The nanobody covered a largely helical face of an acyl carrier protein from Nonomuraea, a patch of hydrophobic side chains with several acidic residues among and around them.

Target sequence: MREASASVRIELESLLGHEIASPSPDVRLFEDLALDSTSLLELLMNLEDNVGIEVDPDEISAEVFATIGSLTDYVEKCLARKTA

Starting nanobody: EVQLAESGGGLVEPGGSLRLSCAASGRTSRIYIMGWGRQAPGKQRELVATIWRGGVTEYVDSVKGRFTISRDNAKNTVYLQMNSLKPEDTAVYYCNAQGYTSDHVLFDSWGQGTQVTVSS

Modelled complex:
Amino acid sequence: MREASASVRIELESLLGHEIASPSPDVRLFEDLALDSTSLLELLMNLEDNVGIEVDPDEISAEVFATIGSLTDYVEKCLARKTA
Amino acid sequence: EVQLAESGGGLVEPGGSLRLSCAASGRTSRIYIMGWGRQAPGKQRELVATIWRGGVTEYVDSVKGRFTISRDNAKNTVYLQMNSLKPEDTAVYYCNAQGYTSDHVLFDSWGQGTQVTVSS
Repeated sequence: MREASASVRIELESLLGHEIASPSPDVRLFEDLALDSTSLLELLMNLEDNVGIEVDPDEISAEVFATIGSLTDYVEKCLARKTA
Repeated sequence: EVQLAESGGGLVEPGGSLRLSCAASGRTSRIYIMGWGRQAPGKQRELVATIWRGGVTEYVDSVKGRFTISRDNAKNTVYLQMNSLKPEDTAVYYCNAQGYTSDHVLFDSWGQGTQVTVSS
């Protein structure tokens, strides 16, 4: 099972088509990485496909999509449910 | 399959308001995003407002501050409140639903469209 932080970074960089030069938990997904809703939907799908989590659409909130850190926290939550 | 049923279009004077509604039915459990796109004559259809099931919204710049998207998750219904309408808002407005299947295939469903005409 891959660490959630590494998995999120891998899928973000794959979606963006380039490496994130100074990744930190505070990097904002919409404002700093210029992502939009459609690309974030694809990101969630790729996380399910490649990391094996199950995303709950009702849990997707502004908090989840705020930053790399908050998305990572959500992925950790999903991983905990998978192994429980 | 997802079925989308739109309502609320019409003719309105510049500066006026309209409220569009769209109810989703069918396999709604995989819908993550609902939204509204529009297609003006001679242009490609484009999304102008989206809302995630959890309430996250996004707007294109040309409608920010004038349009408000909202949803009622219990009814699988999305609304677009359009204020301060301008002639350039004239278009066919389409309800949109996006998600992905359990086999991880993206889907993007559109309604039949409702005409909005802003004219004096």

Numbering is sequential along each chain and follows no antibody scheme. However plausible they look, the structures and binding effects described here were all computed, and none was measured.

At the start, the binder's CDR2 lay over target S37 and the stretch from P57 to F65. CDR1 reached target L41, L44 and P57, while CDR3 followed the helix from T38 to D49.

## Variant 1: W52S

Here W52S was examined, and it diminished predicted binding. In CDR2, the tryptophan had hydrogen-bonded to target S37 and lain against L40, L41, L44, I60 and F65. Serine only grazed S37, presumably leaving that hydrophobic surface uncovered. The starting design remained the running best.

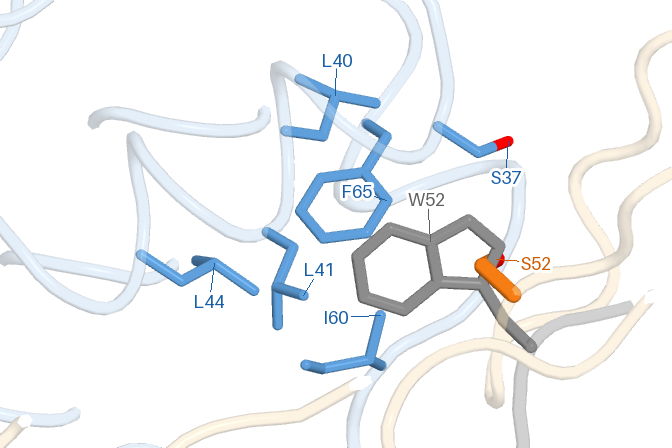
W52S beside target S37, L40, L41, L44, I60 and F65, with the old side chain gray, the new one orange and target residues blue. Only one of the repeated predictions is pictured each time, with dashes for its possible hydrogen bonds; the text follows the consensus of the predictions, so the two can differ.

## Variant 2: V56I

Where V56I was made, predicted affinity climbed. This CDR2 side chain kept target S61 and A62 and exchanged F30 for F65, while binder G54 lost its backbone hydrogen bond to target I60. The extra carbon probably filled the hydrophobic space well enough to outweigh that loss. V56I was carried forward.

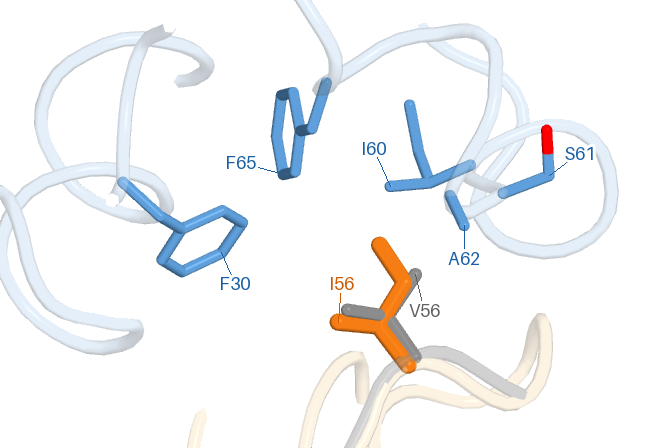
V56I with target F30, I60, S61, A62 and F65.

## Variant 3: G99E+V105T

When G99E+V105T was introduced, modelled binding weakened sharply. These CDR3 positions had only brushed target L41 and M45, respectively, and the mutant could not be placed reliably on the target. A new carboxylate near an acidic surface might have been responsible, but this variant alone could not separate the mutations.

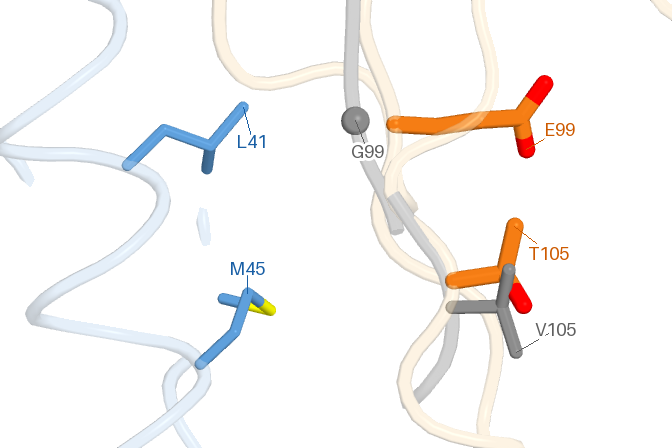
G99E+V105T with target L41 and M45.

## Variant 4: T50P+I56A

On introducing T50P+I56A, we saw looser predicted binding. In CDR2, proline settled against target S37, which threonine had hardly touched in the running best. Alanine kept target S61 and A62 but lost F65, and binder Y32 came away from target L44 and V55. Either the shorter side chain or proline's backbone constraint could have been the cost.

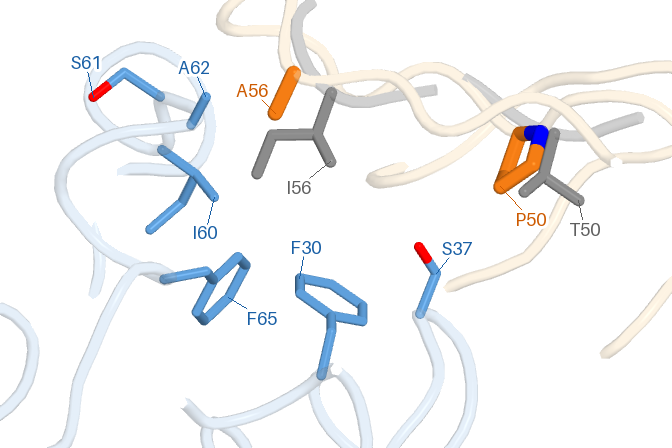
T50P+I56A with target S37, S61, A62 and F65.

## Variant 5: W52A+H104R

With W52A+H104R, computed binding came out far weaker than for the running best. In CDR3, arginine stayed against target M45, E48 and D49, replacing histidine's hydrogen bonds to those acids with a salt bridge to D49. Alanine gave up the tryptophan's hydrophobic contacts, and neighbouring binder R53 and I56 lost some packing too. Given W52S, the missing indole was the likelier cause, although H104R was not isolated.

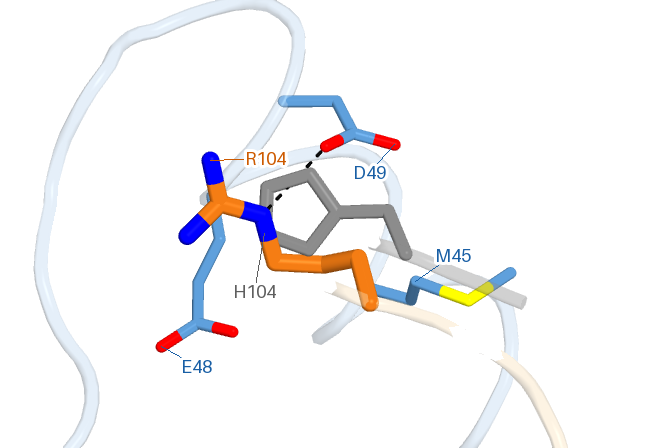
H104R with target M45, E48 and D49.

## Variant 6: Y32F+T50L

Here Y32F+T50L was examined, and predicted binding was enhanced. In CDR1, phenylalanine kept tyrosine's contacts with target L41, L44, V55 and P57. Leucine in CDR2 skimmed target S37 and T38, and binder I56 gained target I60. Shedding a hydroxyl among nonpolar neighbours may have helped, but the credit belonged to the pair, and both were carried forward.

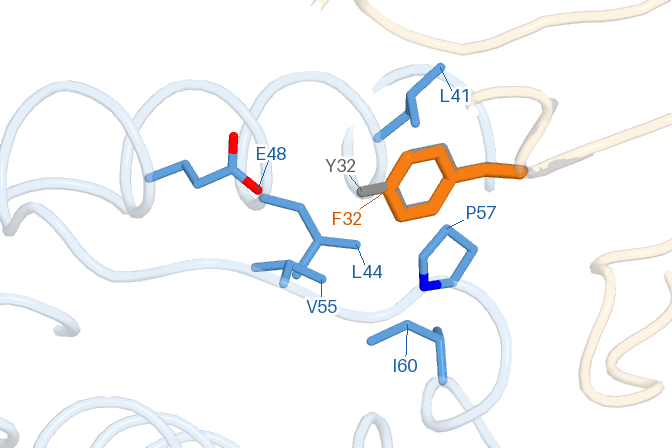
Y32F with target L41, L44, V55 and P57.

## Variant 7: Y100W

Where Y100W was made, predicted affinity was preserved. Like tyrosine, this CDR3 tryptophan rested on target L41, L44, M45 and E48 and hydrogen-bonded to E48. It also reached target V55, but binder F32 lost target L44, and binder H104 lost its hydrogen bond to target D49. The changes may have cancelled, and tyrosine stayed.

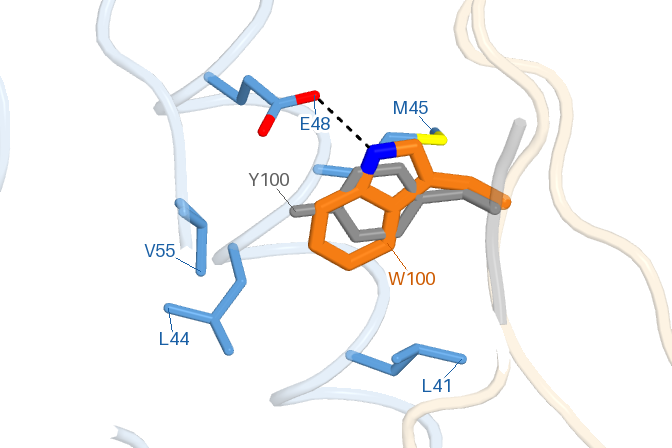
Y100W with target L41, L44, M45, E48 and V55.

## Variant 8: V105T

When V105T was introduced alone, modelled binding stayed about the same, and it was not kept. Valine and the similarly shaped threonine both made only glancing contact with target M45. This pointed to G99E as the trouble in variant 3, though the background had since changed.

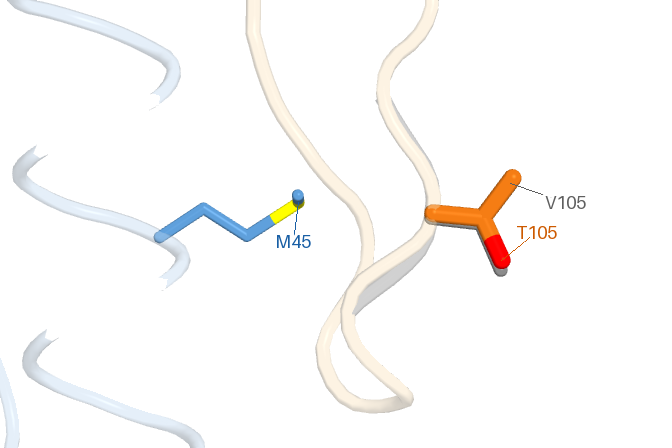
V105T with target M45.

## Variant 9: L50Y

On introducing L50Y, we saw looser computed binding. Leucine had lightly touched target S37 and T38, whereas tyrosine found no consistent partner, and binder E58 lost its hydrogen bond to the backbone of target S37. The ring was perhaps too bulky for this corner of CDR2.

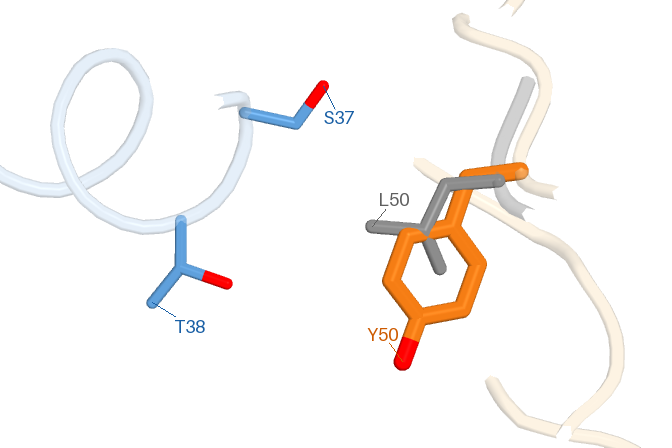
L50Y with target S37 and T38.

## Variant 10: Y100F

With Y100F, predicted binding came out about equal to the running best, which stood. The ring still covered target L41, L44, M45 and E48, but the hydrogen bond to E48 went with the hydroxyl. That bond was apparently worth little, as is common where water can compete.

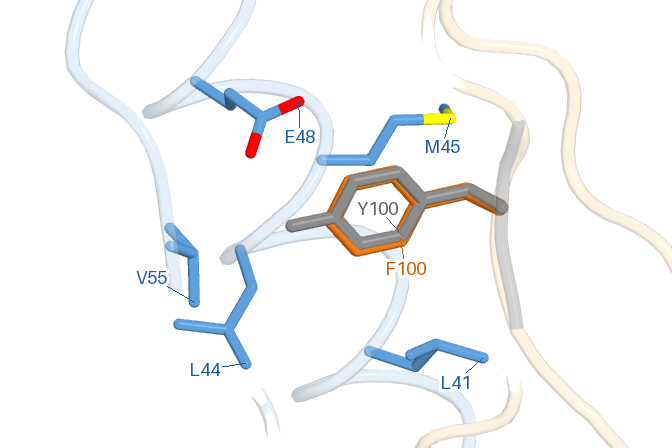
Y100F with target L41, L44, M45 and E48.

## Variant 11: Y100G

Here Y100G was examined, and modelled binding was essentially unaffected. Of the ring's contacts, only a faint touch on target M45 remained. Binder F32 picked up M45, while binder H104 lost that contact and its hydrogen bond to target D49, and binder I56 lost target I60. The contacts did not explain why so much loss cost so little. Tyrosine was retained.

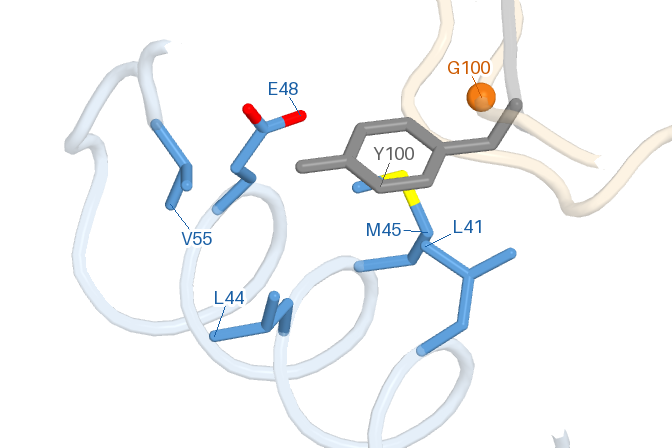
Y100G with target L41, L44, M45 and E48.

## Variant 12: G99R

Where G99R was made, predicted affinity held level, and glycine stayed. Arginine, like glycine, scarcely met target L41, although binder R30 gained a hydrogen bond to the backbone of target V55. Since a long side chain was tolerated, charge seemed a better explanation than size for the suspected harm from G99E.

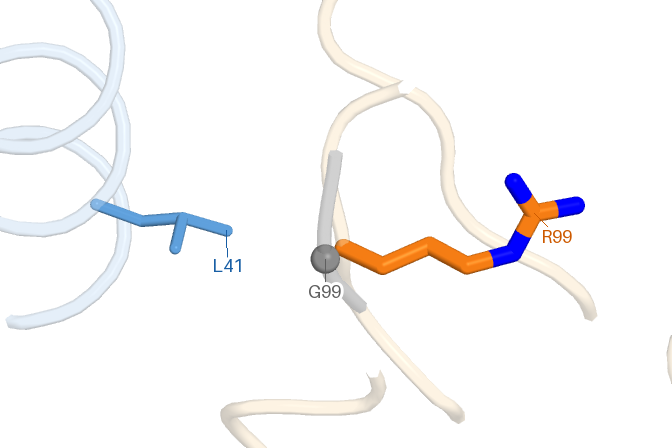
G99R with target L41.

## Variant 13: V105L

When V105L was introduced, computed binding hardly moved. Leucine engaged target M45 no more firmly than valine had, suggesting that this position was too peripheral for an extra carbon to matter. The running best was unchanged.

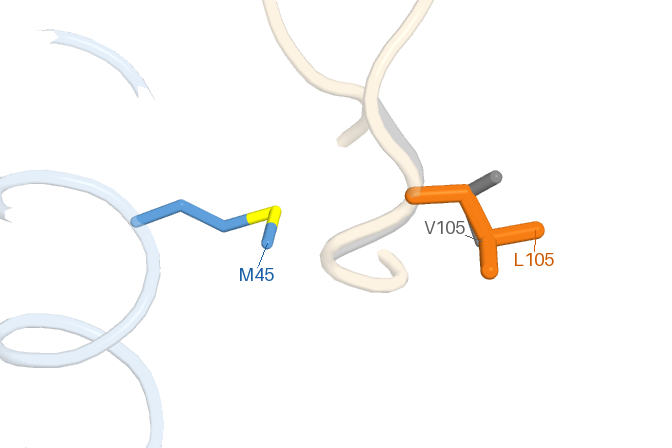
V105L with target M45.

## Variant 14: S29D

On introducing S29D, we saw steady predicted binding. Serine and aspartate alike sat at the fringe of target P57, so this CDR1 carboxylate probably remained in solvent, with little to attract or repel it. It was not adopted.

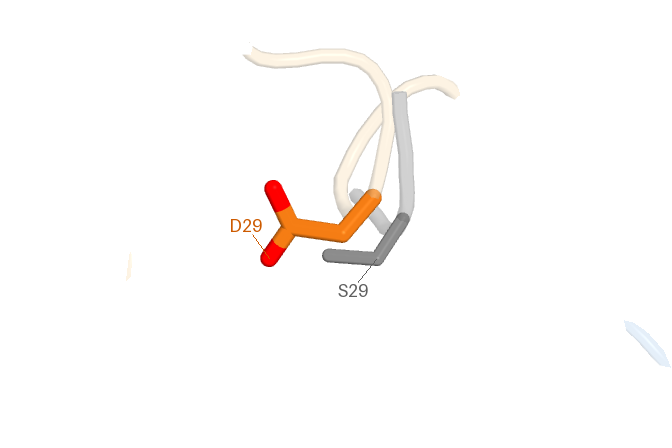
S29D, with no target residue near enough to be drawn.

## Variant 15: Q98L+Y100F

With Q98L+Y100F, modelled binding came out level with the running best. In CDR3, leucine gave up glutamine's hydrogen bond to target T38 and merely brushed L41. Phenylalanine again kept the packing without the bond to target E48, and binder L50 closed onto target S37. Both hydrogen bonds looked dispensable, but neither mutation was kept.

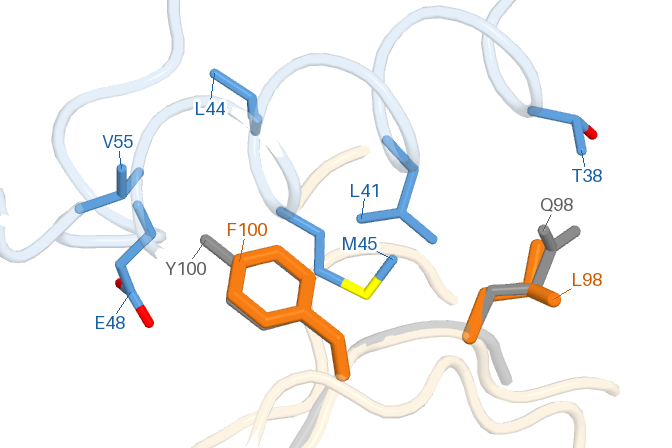
Q98L+Y100F with target T38, L41, L44, M45 and E48.

## Variant 16: G54R

Here G54R was examined, and it enhanced predicted binding. This CDR2 glycine had made only marginal contact with target P57, I60 and S61. Arginine lay along target D58, I60 and S61 and hydrogen-bonded to the backbone of D58. Its length probably claimed unused surface, and its charge may have suited the acidic surroundings, though it formed no salt bridge. G54R was carried forward.

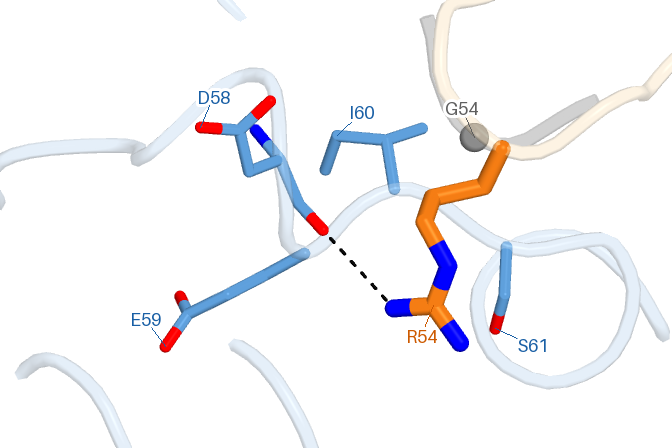
G54R with target D58, E59, I60 and S61.

## Variant 17: M34L

Where M34L was made, computed affinity was preserved. Neither side chain at this CDR1 position had any lasting contact with the target, so a conservative swap presumably left the interface alone. Methionine stayed.

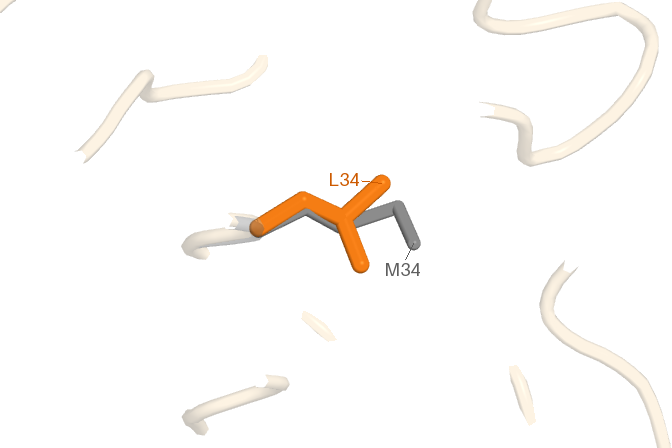
M34L, with no target residue close enough to show.

## Variant 18: V105T

When V105T was introduced into the binder now carrying R54, predicted binding stayed about the same. Threonine again only grazed target M45, as valine did, and it was not kept.

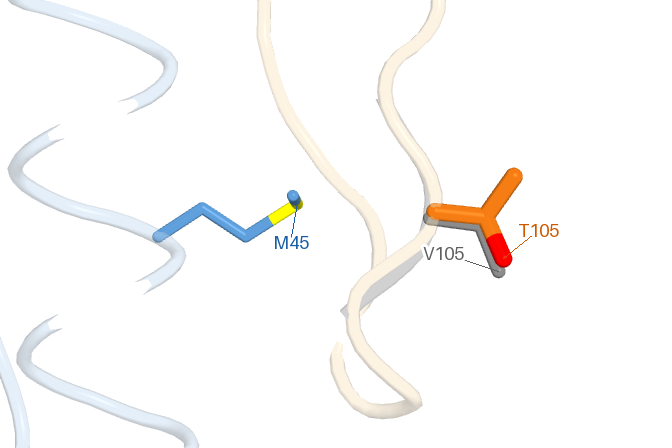
V105T beside target M45.

## The final design

The best design overall was variant 16, carrying Y32F+T50L+G54R+V56I. It was predicted to bind far better than the starting nanobody, and its interface was modelled with confidence.

Final sequence: EVQLAESGGGLVEPGGSLRLSCAASGRTSRIFIMGWGRQAPGKQRELVALIWRRGITEYVDSVKGRFTISRDNAKNTVYLQMNSLKPEDTAVYYCNAQGYTSDHVLFDSWGQGTQVTVSS

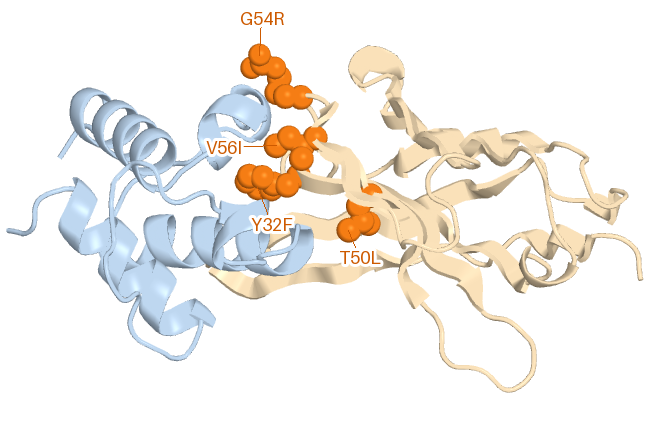
The whole final complex, with the target pale blue, the binder pale orange and the side chains that differ from the start as orange spheres.

## What this target wants from a binder

The predictions favoured a binder anchored through CDR2. They called for a large aromatic, W52, over target L40, L41, L44, I60 and F65, with isoleucine at binder position 56 reaching toward target F30 and F65. Arginine at binder position 54 extended the interface along target D58, already salt-bridged to binder R53. Binder F32 and L50, both nonpolar, were favoured as a pair.

CDR3 was more permissive than its contacts suggested: position 100 accepted tryptophan, phenylalanine and even glycine, and position 105 took threonine or leucine. The final interface also included binder R30 against target E48, binder E58 against target S37, and binder I33 and L106 against target L41, but these were never mutated, so their worth remained unknown.

The predictions argued against a small residue at binder position 52, tyrosine at 50, and proline at 50 combined with alanine at 56. Less directly, they also argued against a negative charge at binder position 99.